The starting design was a 93-residue helical minibinder aimed at a bacterial DUF1330 domain-containing protein.

Target sequence: MTPAPSSTTPSPQPGSFPQGTTELATQALLAAASSIPAGIPIYMVNLLRYRYQADYGDSATAAPCSGREAYFQRYIPAFAKVTEGDGIKPFWVGRALAQLVAPPGEQWDDVAIVEYPSFAVFQRMIESPAYLAEAEPHRRAALADWRLIPTAKADMPG

Starting binder sequence: MKKEQIEALEKAIEAVKKWGGSPEAEEILGALEAILELVEEYEDNENSSIAGWALVYLEMNYEIMKEDPNPDDDWKKEYKEALEKFLEKVKKR

Structure prediction before any mutation:
């Protein structure tokens, strides 16, 4: 009988919350692709926190807007266009009204759930040249923090 | 996408046109017109999700617009009415 190794997460520094995470790590994507069953629908849970002002860097000429405006006025139309025909559809979108249980400083603005026919469809979408050129810059400009959690819908008695 | 949903989207476009001029109005108008073009291109495609994305766009932009400090603008009333009709037609099923 051997106890599992434990890991100790360092405490956050006083008076701050760690910087948000908006990057999809290649290793996480590859691990998920190999462990998630093929051929099942995926309900992708998005937790979204927007930048106060969208950040396109110095090279962009887009008009200034909030992160939330960039997400829904620029990213969503681009996403809809580049994914049309792939069976990717919105499942649920809502405004996060409060964070009743969360670490200090953790805050989310919206929750979105997007249905993909399979994880492979999601992977092809996120890696496609059209997505990376036309949609992803808007998502990157809009979000200060992001969680992306693939789920399988549970079988519920009728 | 049902004809009634297209008509509601067109009414939302006309409402934003009355807003005019501001950078926010021009951005919203551009996005609505892009969505309308996609709806017209994919109208009879049974695999299309454009009606769902149009709903997301309309609802979330209405939520953004409600925070505008000039709540009495006529275009906001017309936009809200168009959104409510769109929601009605989507949710009748």
């Amino acid at each position: 009988m051997t106890p599992a190794p434990s890991s100790t997460t360092p405490s956050p520094q006083p008076g701050s919350f760690p910087q948000g995470t908006t990057e999809l790590a290649t290793q996480a994507l590859l691990a998920a692709a190999s462990s998630i069953p093929a051929g099942i629908p995926i309900y992708m849970v998005n937790l979204l926190r927007y930048r106060y002002q969208a950040d396109y860097g110095d090279s962009a000429t887009a008009a200034p807007c909030s992160g939330r405006e960039a997400y829904f006025q620029r990213y969503i139309p681009a996403f809809a266009k580049v994914t049309e025909g792939d069976g990717i559809k919105p499942f649920w979108v809502g405004r996060a009204l409060a964070q009743l249980v969360a670490p200090p400083g953790e805050q989310w603005d919206d929750v979105a759930i997007v249905e993909y026919p399979s994880f492979a469809v999601f992977q092809r979408m996120i890696e496609s040249p059209a997505y990376l050129a036309e949609a992803e810059p808007h998502r990157r400009a809009a979000l200060a923090d992001w969680r992306l959690i693939p789920t399988a819908k549970a079988d519920m008695p009728g | 996408m049902k004809k009634e949903q297209i008509e509601a989207l067109e009414k939302a476009i006309e409402a934003v046109k009355k807003w005019g001029g501001s950078p926010e109005a021009e951005e919203i108008l551009g996005a609505l017109e892009a969505i309308l073009e996609l709806v017209e291109e994919y109208e009879d495609n049974e695999n299309s999700s454009i009606a769902g994305w149009a709903l997301v766009y309309l609802e979330m932009n209405y939520e953004i617009m409600k925070e505008d400090p000039n709540p009495d603008d006529d275009w906001k009333k017309e936009y809200k009415e168009a959104l409510e009709k769109f929601l009605e037609k989507v949710k009748k099923r």

No affinities were measured, so every structure and binding outcome here is a prediction.

The binder lay across a helical stretch of the target and the strands beside it. From its third helix, W53 nestled among the target's I76, F79, A80, K89, P90 and V114, while V56, Y57 and M60 gathered around the target's F72. Further along, N61 hydrogen-bonded to the target's Q73 and E63 formed a salt bridge with its R95. The binder's second helix ran past the target's Q73, R74, P77 and K81. This design was the initial reference, the best so far, from which each candidate was made and against which it was judged.

The first candidate, W53D, was a poorer predicted binder and could not be placed on the target with confidence. The tryptophan had filled a largely nonpolar pocket. Aspartate is much smaller and carries a charge that is costly to bury, so it probably suited neither the shape nor the chemistry of the site.

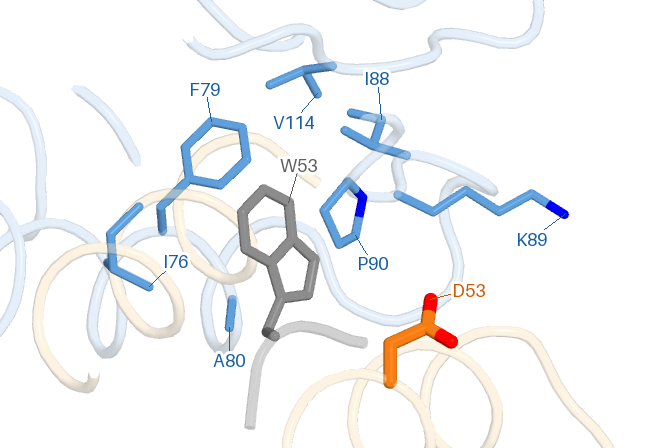
W53D laid onto the reference pose by the target's I76, F79, A80 and P90, with the old side chain gray, the new one orange and target residues blue. Dashes in these pictures mark polar contacts in a single prediction; the text goes by what most predictions agree on, which may be fewer bonds.

Together, Q5L, L38V and V56M were predicted to be neutral. Position 5, in the first helix, made no lasting contact either way, and the shorter valine at 38 no longer reached the target's K81. Methionine at 56 kept the target's V93 but exchanged F72 and P90 for I76, so the position still lay against nonpolar surface.

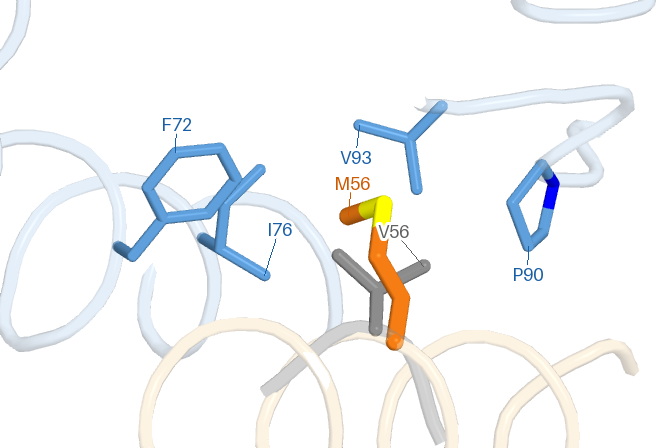
V56M beside the target's F72, I76, P90 and V93.

A82N, in the fourth helix, was predicted to bind far better. The alanine had made no steady contact, whereas asparagine hydrogen-bonded to the backbone of the target's Q73 and rested against its P77. The whole binder shifted. Its Y57 gained a hydrogen bond to the target's Q73, and its N61 gained one to the backbone of the target's F72. Meanwhile E27, I35 and L38 of the second helix let go of the target's R74, P77 and K81. A short amide is well suited to meeting an exposed backbone group, and this one may have anchored the new pose. The candidate became the reference.

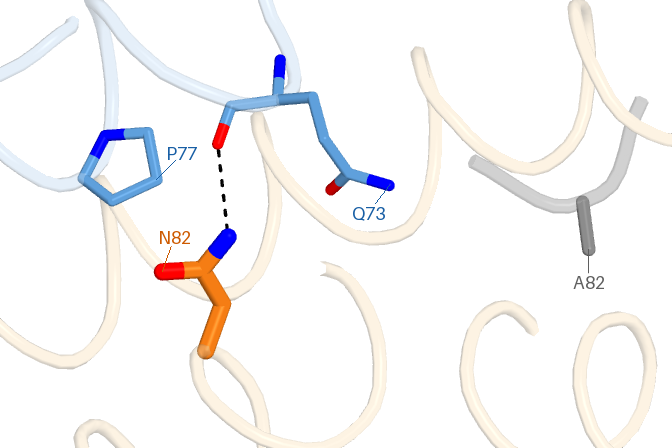
A82N near the target's Q73 and P77, with the old binder laid onto the new pose.

Also in the fourth helix, E78T was predicted to be severely damaging. The glutamate had formed a salt bridge with the target's R74, while threonine, short and uncharged, kept only the packing against Q73. The binder's W75 also lost its backbone hydrogen bond to that glutamine, and its K66 came close to the target's like-charged R95. Losing the salt bridge probably loosened this helix's hold.

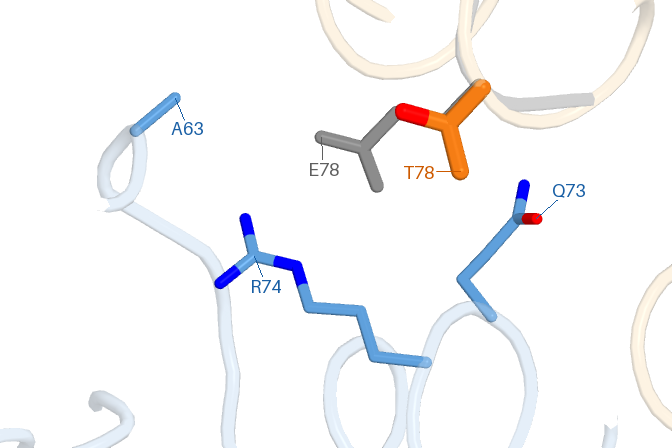
E78T with the target's A63, Q73 and R74.

A34D was predicted to be tolerated. Neither alanine nor aspartate at this second-helix position engaged the target, so the new charge had no evident partner there. The reference kept its alanine.

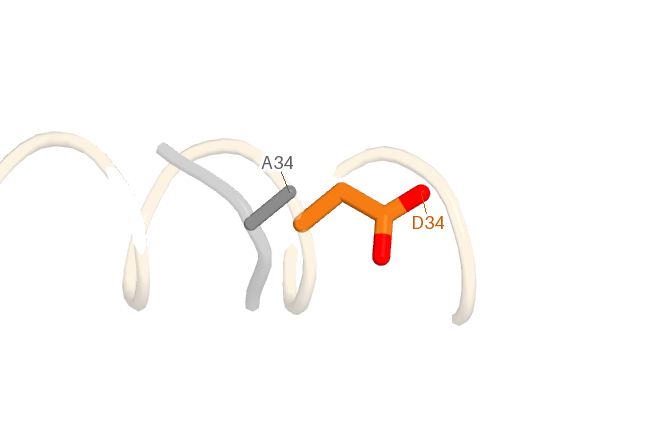
A34D, with no target residue close enough to be drawn.

A candidate combining Y57F, W75F and K85Y was a better predicted binder. Without its hydroxyl, residue 57 gave up the hydrogen bond to the target's Q73. It also left F72, as did the side-chain packing of the binder's N61, but it stayed against Q73 and P77. Phenylalanine at 75 preserved the tryptophan's packing on the target's E69 and Q73, along with the backbone hydrogen bond. At 85, where lysine had made no lasting contact, tyrosine lay against the target's K81. An aromatic ring can cover the nonpolar stem of a lysine, which may have helped, but no single change can be credited. All three were carried forward.

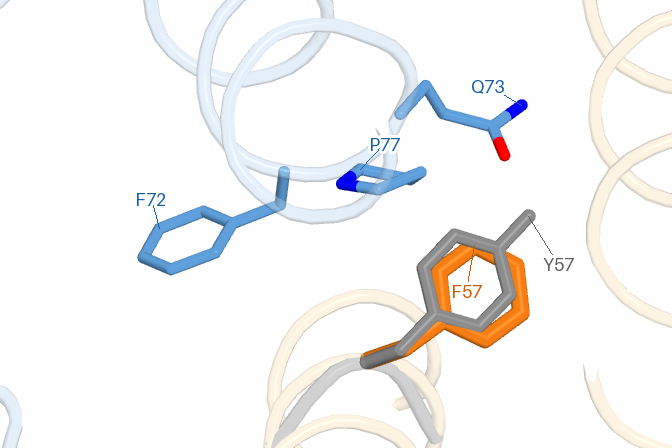
Y57F next to the target's F72, Q73 and P77.

S49D, V56T and I64L, all in the third helix, were jointly predicted to be neutral. The serine had hydrogen-bonded to the backbone of the target's I88, and aspartate turned instead to the backbone of G85, D86 and G87 in the same loop. Threonine at 56 only grazed the nonpolar patch that valine had covered, while leucine at 64 kept the packing on the target's R68 and E69. Around the target's Q73, the binder's N61 gained a hydrogen bond and its F75 lost one. Gains and losses may have balanced.

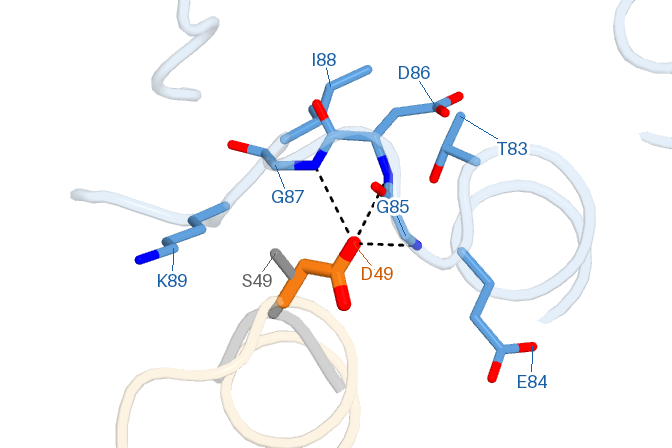
S49D alongside the target's residues T83 to K89.

The loop change N47D was predicted to leave binding about the same. Aspartate might have paired with the target's K89, but like asparagine it merely brushed that lysine.

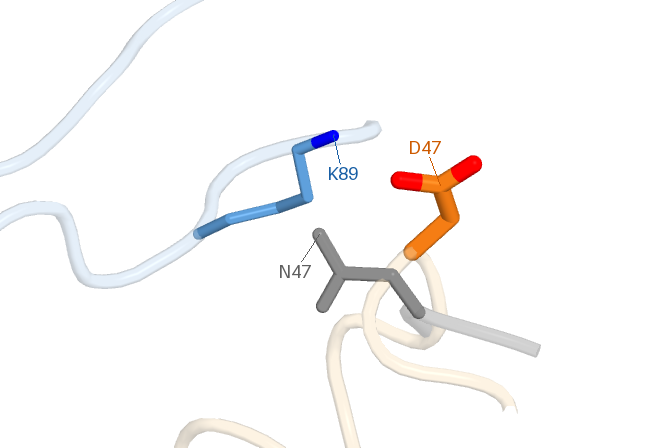
N47D and the target's K89.

With V56I, I64V and F75D, the binder was predicted to bind far worse. Isoleucine at 56 kept valine's partners, but the smaller residue at 64 lost the target's R68. Aspartate at 75 lost the ring's hold on the target's E69 and Q73 altogether. Elsewhere, the binder's S49 and D74 parted from the target's I88 and A63, although its N61 gained a hydrogen bond to Q73 and its F86 reached A80. Putting an acid where a ring had rested on a glutamate is a plausible cause, but that change was not tried alone.

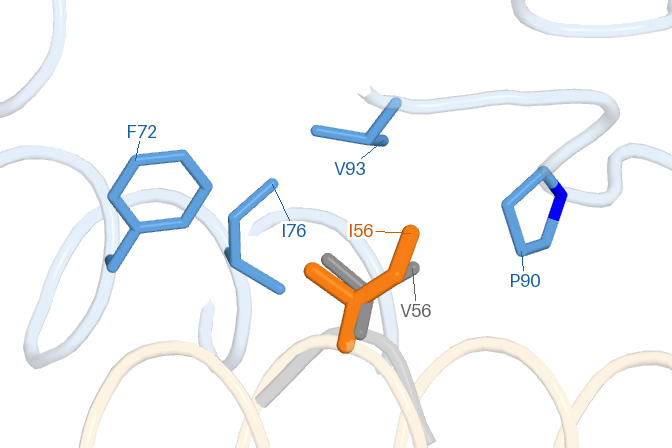
V56I among the target's F72, I76, P90 and V93.

N61R was predicted to weaken binding greatly. Arginine formed a salt bridge with the target's E69 and still packed against Q73, but the asparagine's hydrogen bond to the backbone of F72 was gone. The binder's F75 also picked up the target's C65, and its F86 picked up P77 and A80, to no net benefit. This third-helix position seems to need a compact polar group that fits the target's backbone, and a new charge pair was no substitute.

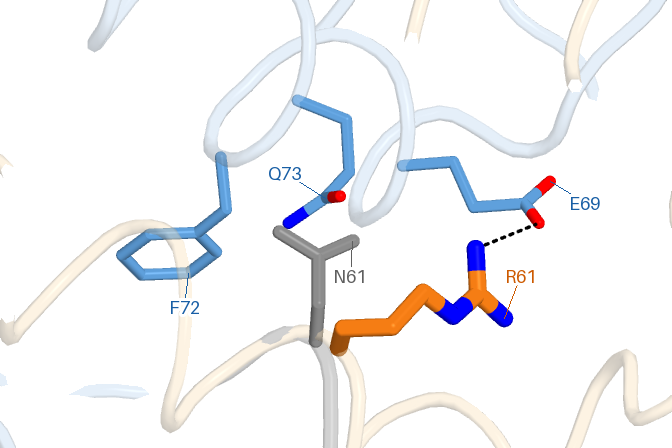
N61R with the target's E69, F72 and Q73.

Back in the loop, N47E was predicted to be neutral. The longer glutamate did form a salt bridge with the target's K89, which asparagine had only skimmed. Such pairs at the rim of an interface compete with water and often add little, which would explain the result.

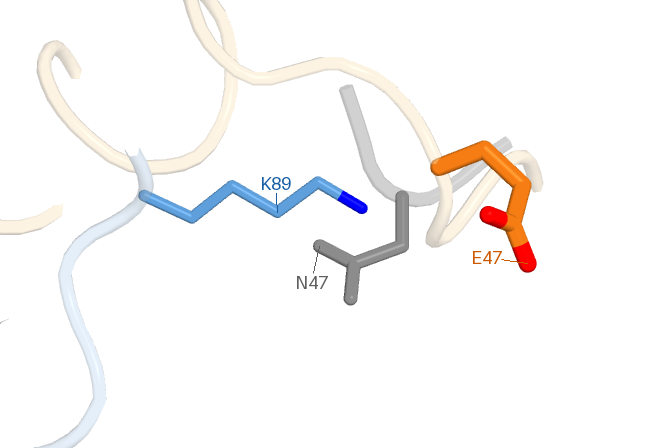
N47E and the target's K89.

A31L was predicted to be beneficial. Position 31 had touched the target's Q73 in the starting pose, but by now neither alanine nor leucine made steady contact, so the contacts do not explain the gain. Leucine may have improved packing within the binder. It was kept in the new reference.

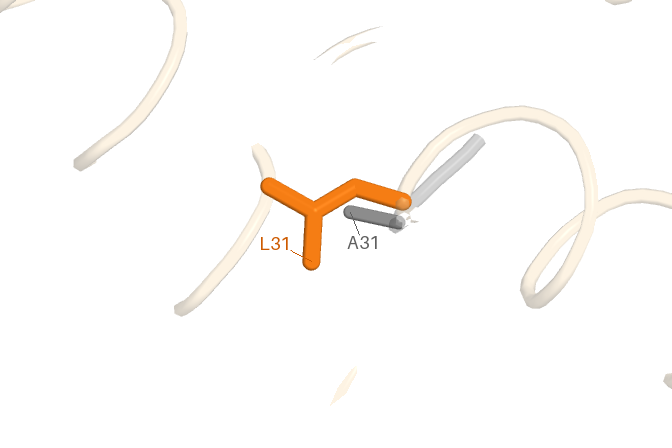
A31L, with no target residue near enough to show.

On its own, V56M was predicted to be tolerated. Methionine retained the target's F72, P90 and V93 and added I76. The patch apparently had room for a longer nonpolar side chain without rewarding it, and valine stayed.

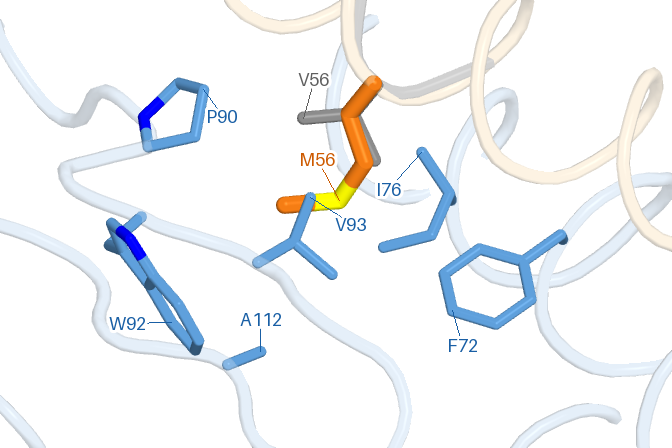
V56M facing the target's F72, I76, P90, W92, V93 and A112.

The combination of M60I, N61H and D74L gave a much poorer predicted binder. Isoleucine at 60 kept the target's F72 but no longer reached V93. Histidine at 61 packed against the target's F72 and Q73 without making the backbone hydrogen bond, and leucine at 74 touched its A63 as aspartate had. The binder's E63 lost its salt bridge with the target's R95, its I64 left R68, and its Y79 traded packing on Q73 for a backbone hydrogen bond. The blame cannot be apportioned, though histidine lacked the same bond that arginine had lacked at 61.

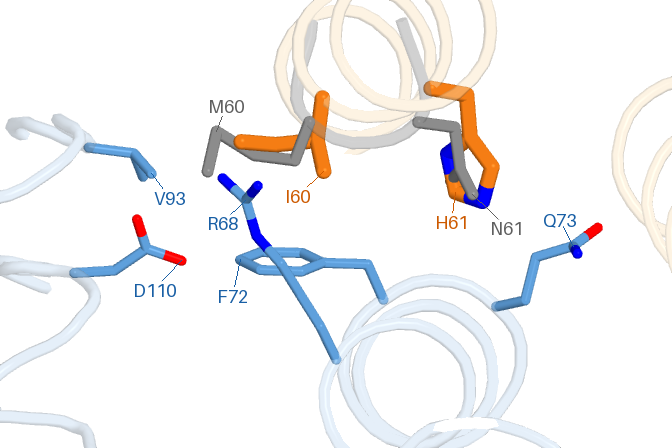
M60I and N61H with the target's R68, F72, Q73, V93 and D110.

P23E was predicted to make no real difference to binding. The position lay early in the second helix, and neither proline nor glutamate held any contact with the target.

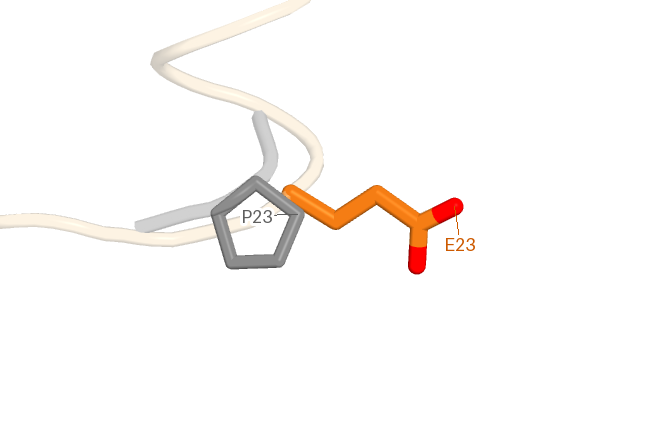
P23E, with no target residue within drawing range.

A34D, tried again on the current reference, was once more predicted to be neutral. Residue 34 remained clear of the target with either side chain.

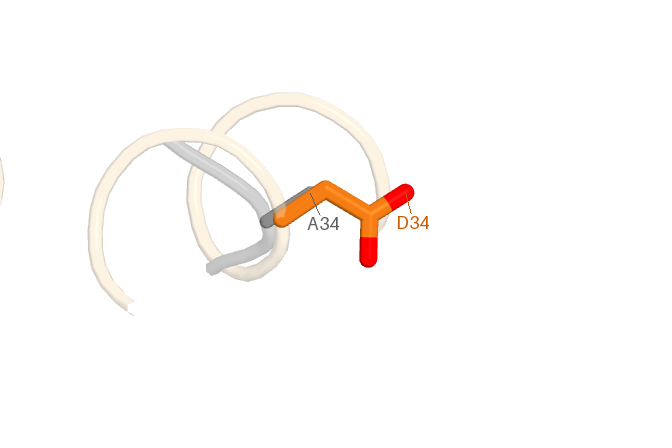
A34D, with no target residue nearby to draw.

Y42M was predicted to bind about as well as the reference. This loop tyrosine had rested on the target's E84 in the starting design but had since lost that contact, and methionine made none. Around the target's Q73, the binder's E78 gained packing, N61 lost it and N82 lost a hydrogen bond, with no clear net effect.

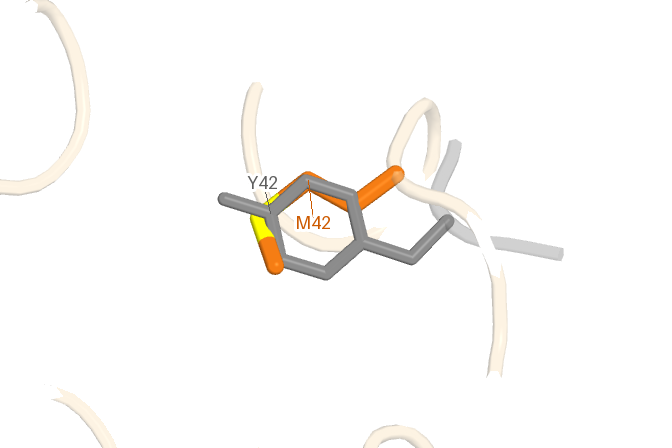
Y42M, with no target residue close enough to appear.

K3E was predicted to be tolerated. It reversed a charge in the first helix, where neither side chain engaged the target.

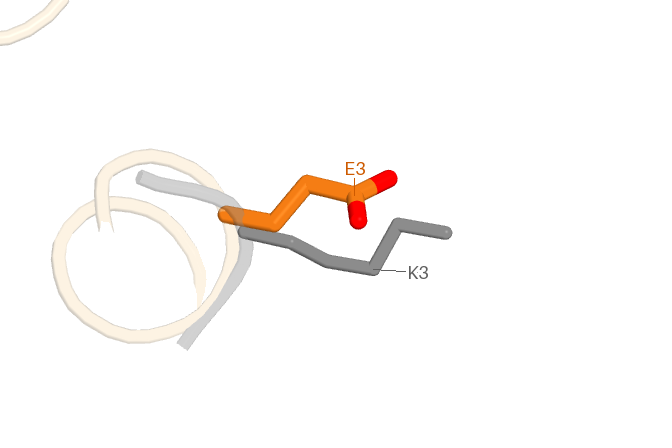
K3E, with no target residue near enough to be drawn.

The best design overall was the reference established by A31L, which also carried Y57F, W75F, A82N and K85Y. It was predicted to bind far better than the starting design, with a confidently modelled interface built on the third and fourth helices.

Final binder sequence: MKKEQIEALEKAIEAVKKWGGSPEAEEILGLLEAILELVEEYEDNENSSIAGWALVFLEMNYEIMKEDPNPDDDFKKEYKENLEYFLEKVKKR

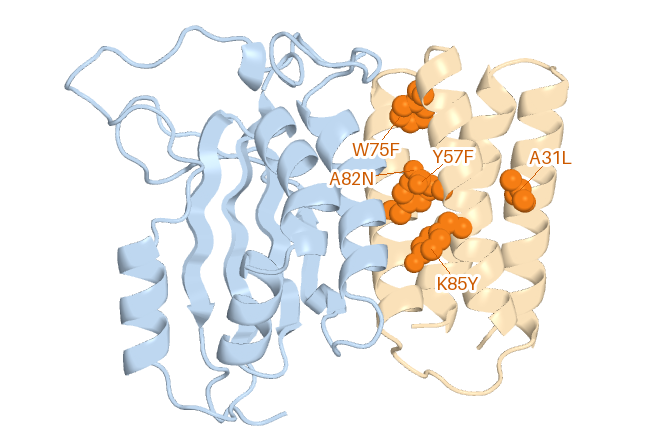
The final complex, with the target pale blue, the binder pale orange and the side chains that differ from the start as orange spheres.

For this target, the predictions favor a nonpolar core on the binder's third helix. That means a large aromatic such as tryptophan at 53, in the pocket lined by the target's I76, F79 and P90, supported by V56, F57 and M60. Position 56 is forgiving and accepts methionine. Beside this core, the predictions favor asparagines at 61 and 82, bonding to the backbone of the target's F72 and Q73, and glutamate at 78, paired with its R74. Aromatic rings at 75, against the target's E69 and Q73, and at 85, against its K81, also appear suitable, though both were only changed in combination. Leucine is favored at 31, for reasons the contacts leave open.

The predictions argue against aspartate at 53 and probably at 75, against bulkier replacements for N61, and against trading E78 for a short, uncharged residue. They offer little reward for an acid at 47 near the target's K89, or for adding negative charge at positions away from the interface.